# An antibody Fv against the helical face of a putative pterin-4-alpha-carbinolamine dehydratase

A tryptophan on one of the target's helices is the landmark of this site, offering a broad aromatic surface among aliphatic side chains, amides and arginines. The target is a putative pterin-4-alpha-carbinolamine dehydratase from Actinomycetes, and the binder is an antibody Fv. Every structure described here, and every gain, loss or neutral result, is computed rather than measured.

Target sequence: MLSDDEVARALQDLTGWTGDARSISRTWTVKGFNGAVQLANVVAWAANRANHHPDIRIHDYKCVTVTSLTHDEGGTTEHDLALARRLNGILDA

Starting design: VH: EVQLVQSGAEVKKPGSSVKVSCKASGGNSIDLSVSWVRQAPGQGLEWMGVIILYLDRTNYAQKFQGRVTITADESTSTAYMELSSLRSEDTAVYYCAREFFSEEENLLELYWGQGTLVTVSS VL: NFMLTQPHSVSESPGKTVTISCTRSSGIIAHYSVQWYQQRPGSAPTTVIYDDKYRQSGVPDRFSGSIDSSSNSASLTISGLKTEDEADYYCQSGDFVQKAYVFGGGTKLTVL

Predicted complex (target, then binder):
């Protein structure tokens, strides 16, 4: 489990992600509802390959919020940061 | 399954523009992004730019900024790359490379078009 | 900007194993996705490996990709070499902060 300071330093290089020792999250705003569902499917695919699964919330018609923590650690770990990096690499190219 | 077909070869004069198309057909795949990559004779692959369809966002390689425009028409599943102010060193094969999420295979896949030769000569 | 460095050429006999390296000049390679493409003479590239190690549909399992963080490099390994594997191989990676994709210079694989 990472400290608030460790997470803050890691997030400096992770465009769009916010959070702390409890969890990290990012919201994408896409073109519409179908785009939001498509993005959620891509996130699910990435999570399965990482064997690390975030909360995925489609809300406000065209927004997708991904929230990641490591449940058995009770907070943010390097696994959550690794998933965030992969998602940025896939979705924000 | 997914097939990419690009427009035909073109011969252009210096100073003119070219617009290459890339049409996708087949399957139930979700179209995520289209990159354009070129290859000059005897050379390696060079990335030009990308359109990220679900964000409606483009990113261009610095070398081509100001000369390249990448667009897409989602109703026809066709992407376009337009390169202006052509020079002889722009002679190359231009490829589209398209990323899809295949619902049938539950996979991200990246397919390449057949290439479009653009020859710039006086 | 960063560079991806590949050997210019490699060769090996049918049935043997070859490894093609791809070294990133700056930034941590493990933080970015690495793709591998095959280009046979006169043909368009085709995707072999997506996202470091995942084979695209239809690619034989004798093709594998890996990342070595200590050398800041990616590798494409081809076991059980066949003459049809003779091609140019390119690695590709990106940088979402710089919003740029980069190809390696390519490696000509000869199967003798």
């Amino acid at each position: 489990m990472l400290s608030d300071d460790e997470v803050a330093r890691a997030l400096q290089d992770l465009t769009g992600w916010t959070g702390d020792a409890r969890s990290i999250s990012r919201t994408w705003t896409v073109k519409g509802f179908n785009g939001a569902v498509q993005l959620a499917n891509v996130v699910a695919w990435a999570a399965n390959r990482a064997n690390h699964h975030p909360d995925i919330r489609i809300h406000d018609y065209k927004c997708v919020t991904v929230t990641s923590l490591t449940h058995d650690e009770g907070g943010t770990t390097e696994h959550d940061l690794a998933l965030a990096r992969r998602l940025n690499g896939i979705l924000d190219a | 399954e997914v097939q990419l077909v690009q427009s035909g070869a073109e011969v252009k004069k210096p100073g003119s523009s070219v617009k290459v198309s890339c049409k996708a057909s087949g399957g139930n795949s979700i179209d995520l992004s289209v990159s354009w990559v070129r290859q000059a004779p005897g050379q390696g692959l060079e990335w030009m730019g990308v359109i990220i369809l679900y964000l409606d966002r483009t990113n261009y390689a610095q070398k081509f900024q100001g000369r390249v425009t990448i667009t897409a028409d989602e109703s026809t599943s066709t992407a376009y790359m337009e390169l202006s102010s052509l020079r002889s060193e722009d002679t190359a094969v231009y490829y589209c490379a398209r990323e899809f999420f295949s619902e049938e295979e539950n996979l991200l896949e990246l397919y390449w078009g057949q290439g479009t030769l653009v020859t710039v000569s006086s | 900007n960063f560079m991806l460095t590949q050997p210019h050429s490699v060769s090996e006999s049918p049935g043997k194993t070859v490894t093609i390296s791809c070294t990133r000049s700056s930034g941590i390679i493990a933080h970015y996705s690495v793709q591998w493409y095959q280009q046979r003479p006169g043909s368009a590239p085709t995707t072999v490996i997506y996202d470091d190690k995942y084979r695209q549909s239809g690619v034989p399992d004798r093709f594998s990709g890996s990342i070595d963080s200590s050398s800041n490099s990616a590798s494409l390994t081809i076991s059980g070499l066949k003459t049809e594997d003779e091609a140019d191989y390119y690695c590709q990676s990106g940088d979402f902060v710089q919003k740029a994709y980069v190809f390696g210079g390519g490696t000509k694989l000869t199967v003798l």

Numbering runs sequentially along each chain and follows no antibody scheme. Binder residues carry the prefix VH or VL, and numbered residues without a prefix belong to the target.

In the starting model, VH Phe101, VH Leu108 and VL Tyr50 gather around Trp45. CDR-H1 lies against Gln38 and Val42, while CDR-H2 reaches from Lys31 to the end of the target chain. VL Asp51 and VL Asp52 form salt bridges with Arg86. Each round compares a substitution with the working design, meaning the best variant up to that point.

## CDR-H2 and CDR-H1 at Asp92 and Gln38

Round 1 tests VH R57I, which is predicted to be neutral. The arginine in CDR-H2 forms a salt bridge with Asp92, whereas isoleucine finds no lasting partner. Elsewhere, VH Val50 meets Ala93 and VH Leu55 meets Trp28. These nonpolar contacts may offset the lost charge pair, or the pair may contribute little to begin with. The starting sequence remains the working design.

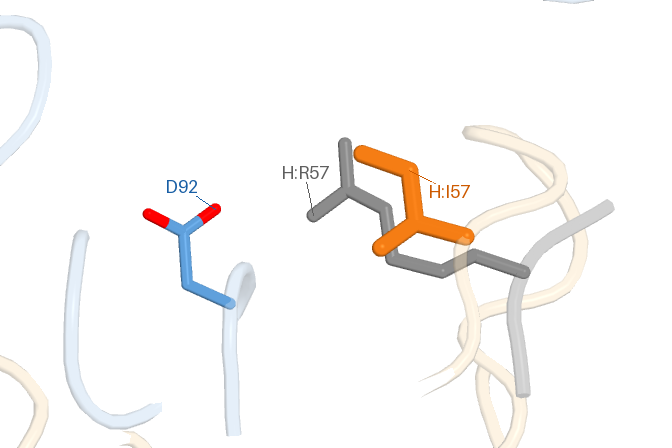
VH R57I is shown near Asp92, with the old side chain in gray, the new one in orange and the target residue in blue. Each close-up shows one of several predicted models, with close polar atoms joined by dashes; a bond that most other predictions lack is treated as absent in the text.

In round 2, VH I30E is expected to leave affinity about the same. Isoleucine in CDR-H1 rests against Gln38, and glutamate exchanges that packing for a backbone hydrogen bond with the same residue. VH Leu32 also reaches Gln38, and VL Phe96 reaches Gly89. The trade appears even, and the substitution is not kept.

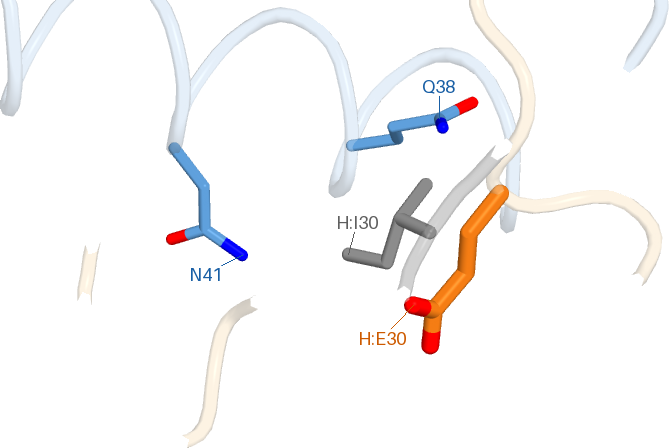
VH I30E is shown with target Gln38 and Asn41.

## Around Arg85 and the Trp45 helix

Round 3 introduces VL H31E, which is predicted to diminish binding sharply. The histidine in CDR-L1 lies against Arg85, but with glutamate the complex has no reliably modelled arrangement. An acid beside an arginine might seem a natural match, yet no new contact can be trusted here. Losing the ring that lies against the arginine is one possible cause. The working design keeps histidine.

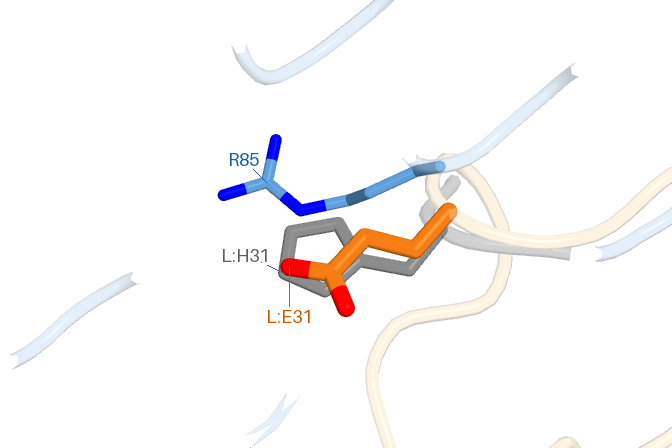
VL H31E is laid onto the earlier design's pose beside target Arg85.

VH L32R, in round 4, is predicted to be neutral. Leucine in CDR-H1 contacts Val42 and arginine does too, plausibly through the hydrocarbon stretch below its charged tip. VL Phe96 gains contact with Gly89, and VL Tyr101 gains a hydrogen bond to the Ala93 backbone. These additions bring no clear advantage, so leucine stays.

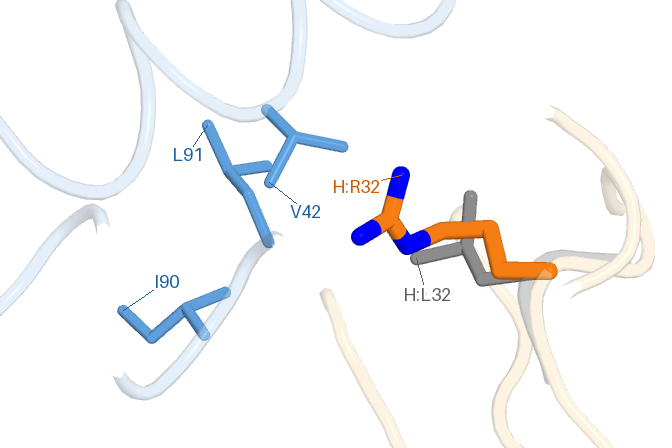
VH L32R appears with target Val42, Ile90 and Leu91.

Round 5 makes VH L108F, a substitution expected to reduce affinity. The leucine in CDR-H3 touches both Trp45 and Ile90, linking separate helical segments of the target. The phenylalanine variant cannot be placed with confidence. Its larger, flat ring may fit this space less well than a branched aliphatic side chain, although both are hydrophobic. It is not carried forward.

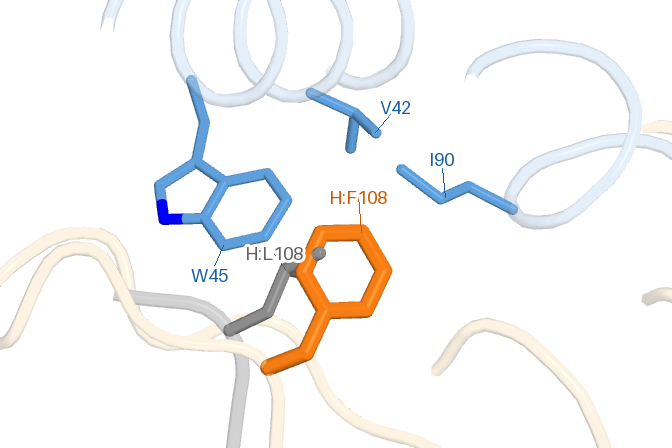
VH L108F is drawn with target Val42, Trp45 and Ile90.

Round 6 returns to CDR-L1 with VL H31Y, and predicted binding is essentially unchanged. Tyrosine lies against Arg85 as histidine does. Read alongside the glutamate result, this suggests that the position suits a flat ring, a common partner for arginine, and that the exact ring matters less. Histidine remains in the working design.

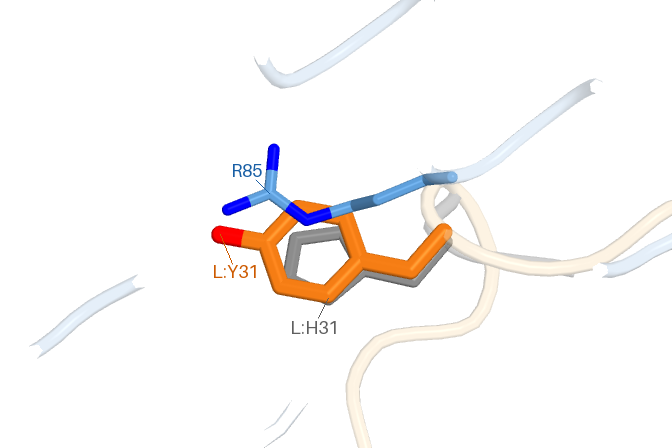
VL H31Y is shown next to target Arg85.

In round 7, VH I30V is predicted to be neutral. Valine is a carbon smaller than isoleucine but keeps the branched shape and the contact with Gln38. The extra carbon apparently adds little here, and the working design is unchanged.

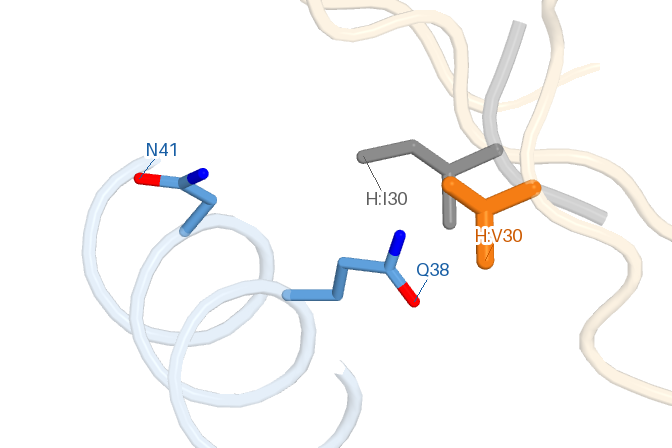
VH I30V appears beside target Gln38 and Asn41.

## CDR-H2 between Leu39 and Leu91

Round 8 tests VH Y54I, which is predicted to boost binding greatly. The tyrosine contacts Leu39 and Leu91, hydrogen bonds to the Leu91 backbone, and shares a main-chain hydrogen bond with Lys31. Isoleucine gives up those bonds and settles against Gln38 and Leu39, while neighbouring VH Leu55 comes to rest on Trp28 and Leu91.

A reasonable inference is that the smaller aliphatic side chain lets this part of the loop fit the hydrophobic patch more closely. The predicted gain comes despite the lost hydrogen bonds, and despite VH Arg57 now lying near the like charge of Arg26. VH Y54I enters the working design.

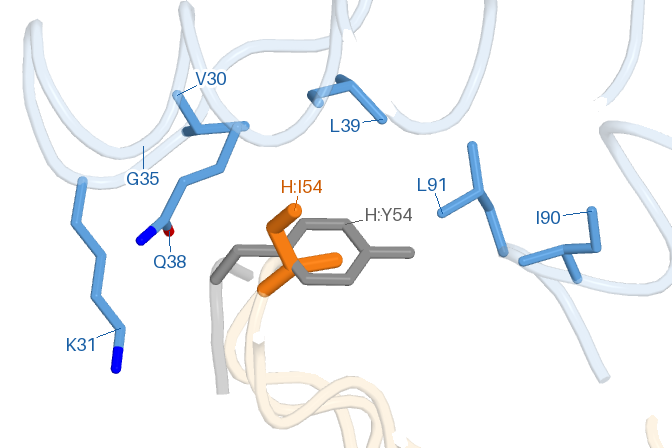
VH Y54I is shown among target Val30, Lys31, Gly35, Gln38, Leu39, Ile90 and Leu91.

## Beside Arg86, Gln38, Val42 and Asn41

VL Y32E, in round 9, is predicted to be deleterious. This CDR-L1 tyrosine only grazes Arg86, and glutamate does no more, forming no salt bridge. The contacts do not explain the loss. The ring might support neighbouring loops, or another acid might be unwelcome where VL Asp51 and VL Asp52 already engage Arg86. Tyrosine is retained.

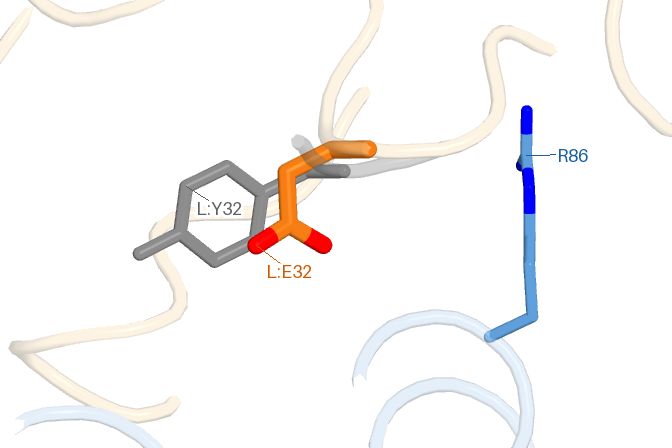
VL Y32E is drawn near target Arg86.

Round 10 brings VH I30L, with no appreciable change in expected affinity. Leucine preserves the contact with Gln38, although VH Ile54 loses its own contact with that residue. Glutamate, valine and leucine have each performed about as well as isoleucine, so this position looks permissive. The working design keeps isoleucine.

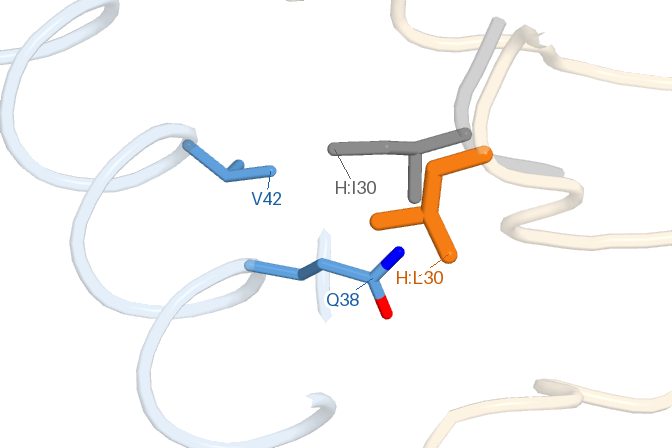
VH I30L is shown with target Gln38 and Val42.

In round 11, VH L32V is predicted to be neutral. The shorter side chain lets go of Val42 and only brushes Ile90, while VH Leu108 picks up contact with Ile90. Since both arginine and valine are tolerated, the leucine's contact with Val42 seems dispensable. The substitution is set aside.

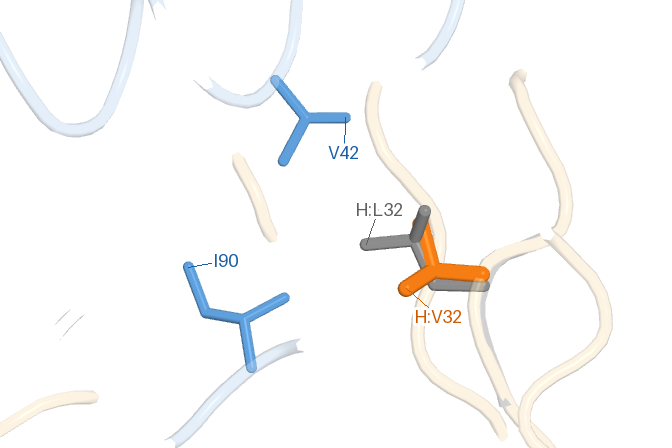
VH L32V appears with target Val42 and Ile90.

Round 12 makes VH E103Q, which is expected neither to enhance nor to reduce affinity noticeably. Glutamate in CDR-H3 lies against Asn41 and hydrogen bonds to it, whereas glutamine makes only glancing contact. That bond may be worth little overall, as often happens when water can satisfy both partners. Glutamate stays.

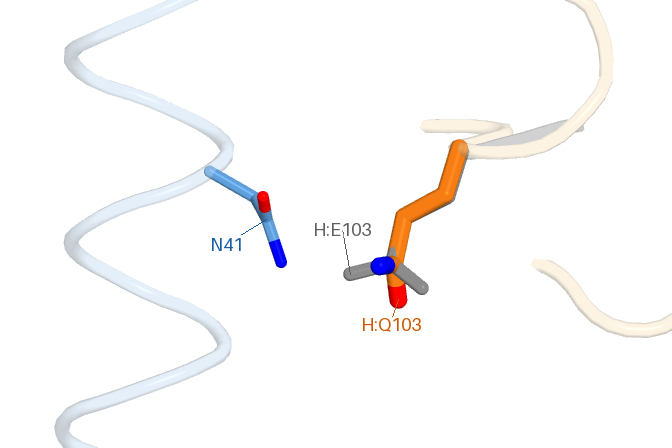
VH E103Q is shown beside target Asn41.

## CDR-L3 at Ala93

Round 13 tests VL Y101M, and the predicted effect is neutral. Tyrosine rests against Ala93, the last residue of the target sequence, while methionine scarcely reaches it. VH Ile52 gains contact with Asp92. The aromatic ring does not appear essential, but methionine offers no advantage and is not adopted.

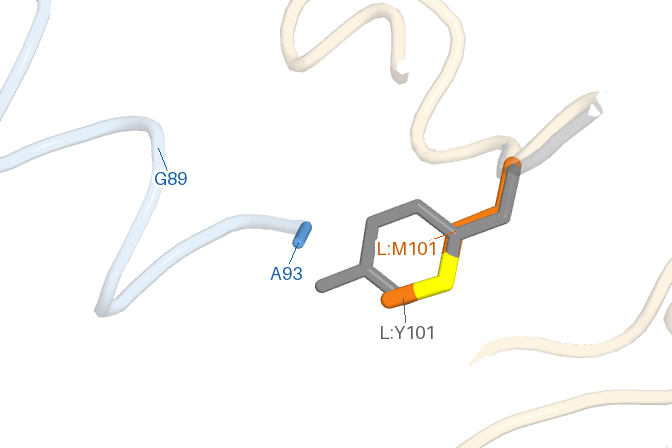
VL Y101M is drawn with target Gly89 and Ala93.

Round 14 tests VL Y101R, which is predicted to be beneficial. Arginine replaces the tyrosine's packing against Ala93 with a hydrogen bond to that residue's backbone. VH Asn59 loses its own bond to the Ala93 backbone, and VH Glu103 loses its packing against Asn41 while still hydrogen bonding to it.

Methionine is also long and flexible yet makes no difference, so the gain probably comes from arginine's charged, hydrogen-donating tip. A free carboxylate at the end of the target chain would suit it well, though that attraction could differ if the natural protein continues beyond this sequence. VL Y101R joins VH Y54I in the working design.

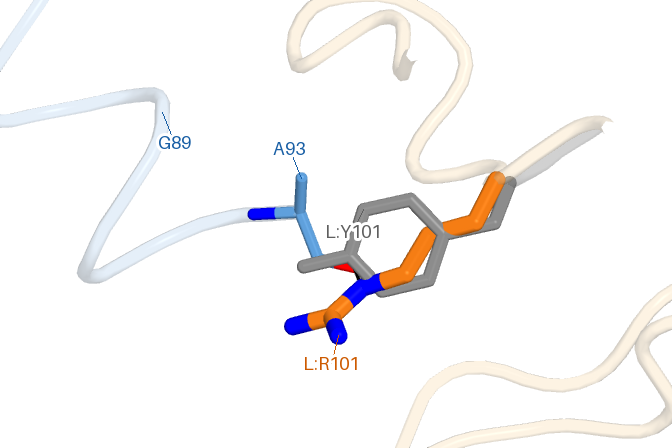
VL Y101R is drawn with target Gly89 and Ala93.

## CDR-L2 at Arg49

In round 15, VL Y54Q leaves predicted binding about level. Tyrosine lies along Arg49, and glutamine hydrogen bonds to it instead. VL Asp51 adds packing and a backbone hydrogen bond with Arg49, while VH Asn106 loses a backbone hydrogen bond with Trp45. Arg49 seems to accept either a ring or a polar partner, and the working design retains tyrosine.

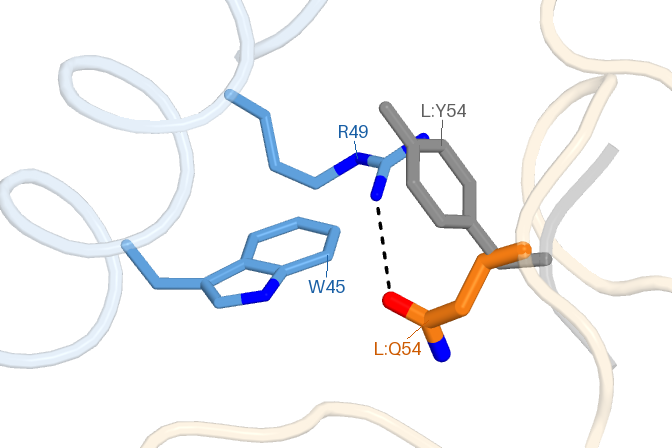
VL Y54Q appears with target Trp45 and Arg49.

## CDR-H2 around Leu91

Round 16 introduces VH I52W, which is expected to reduce affinity. Isoleucine contacts Leu91, and tryptophan spreads across Leu91, Asp92 and Ala93. VL Phe96 also gains contact with Asp92. However, VH Ile54 leaves Gln38 and Leu39 for Val30 and Gly35, and VH Asn59 loses its hydrogen bond to the Asp92 backbone. The bulky ring appears to widen its own footprint by pushing the loop out of a better position. The substitution is not kept.

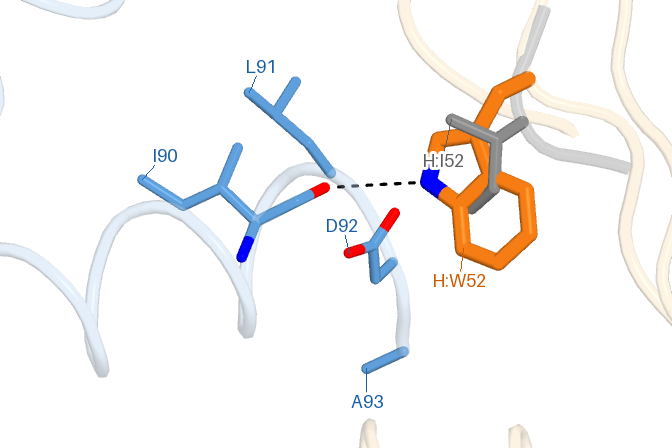
VH I52W is shown with target Ile90, Leu91, Asp92 and Ala93.

VH L55S, in round 17, is predicted to be neutral. Leucine touches Trp28 and Leu91. Serine gives up Trp28 but stays against Leu91 and hydrogen bonds to its backbone, while VH Ile52 extends to Asp92 and Ala93. These contacts may compensate for the lost hydrophobic surface. The result also cautions against attributing the effect of VH Y54I mainly to the Trp28 contact. Leucine stays.

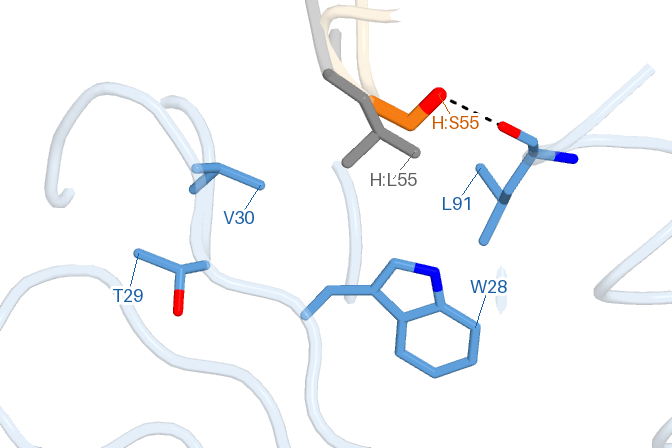
VH L55S is shown among target Trp28, Thr29, Val30 and Leu91.

## The interface as a whole

The best design of the series carries VH Y54I + VL Y101R, a combination expected to enhance affinity greatly over the starting design. Its interface is modelled with confidence.

Final design: VH: EVQLVQSGAEVKKPGSSVKVSCKASGGNSIDLSVSWVRQAPGQGLEWMGVIILILDRTNYAQKFQGRVTITADESTSTAYMELSSLRSEDTAVYYCAREFFSEEENLLELYWGQGTLVTVSS VL: NFMLTQPHSVSESPGKTVTISCTRSSGIIAHYSVQWYQQRPGSAPTTVIYDDKYRQSGVPDRFSGSIDSSSNSASLTISGLKTEDEADYYCQSGDFVQKARVFGGGTKLTVL

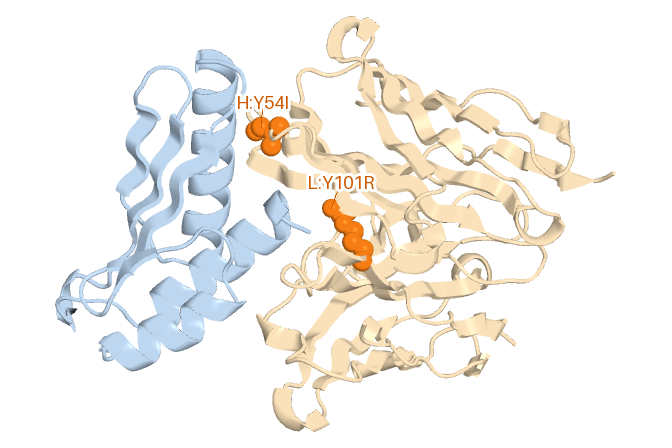
The whole final complex is shown with the target in pale blue, the binder in pale orange and the side chains that differ from the start as orange spheres.

The predictions favor a compact, branched hydrophobic side chain at VH position 54, where isoleucine meets Gln38 and Leu39, with a modestly sized neighbour at VH position 52 against Leu91. At VL position 101 they favor arginine, which can donate a hydrogen bond to the Ala93 backbone. They also prefer leucine to phenylalanine at VH position 108 beside Trp45, and a ring, either histidine or tyrosine, at VL position 31 against Arg85.

Other contacts in the final model are untested, so their importance is inferred from structure alone. VH Phe101 covers Asn41, Val42 and Trp45, and VL Phe96 lies against Leu14, Arg85, Asn88 and Gly89. Salt bridges join VL Asp51 to Arg49 and Arg86, VL Asp52 to Arg86, and framework residue VH Glu74 to Lys31. These aromatic and acidic side chains are reasonable ones to preserve.

There is more freedom at VH positions 30, 32, 55, 57 and 103 and at VL position 54, where the substitutions tried are predicted to be neutral. The result for VH Arg57 predates its approach to Arg26, however, and may not hold in the final design.

The predictions argue against large aromatic replacements at VH positions 52 and 108, and against glutamate in place of the rings at VL positions 31 and 32, even with target arginines nearby. Overall they favor aliphatic side chains sized to the hydrophobic surface around Leu39, Trp45 and Leu91, rings in CDR-L1, and a positively charged hydrogen bond donor at the end of the target chain.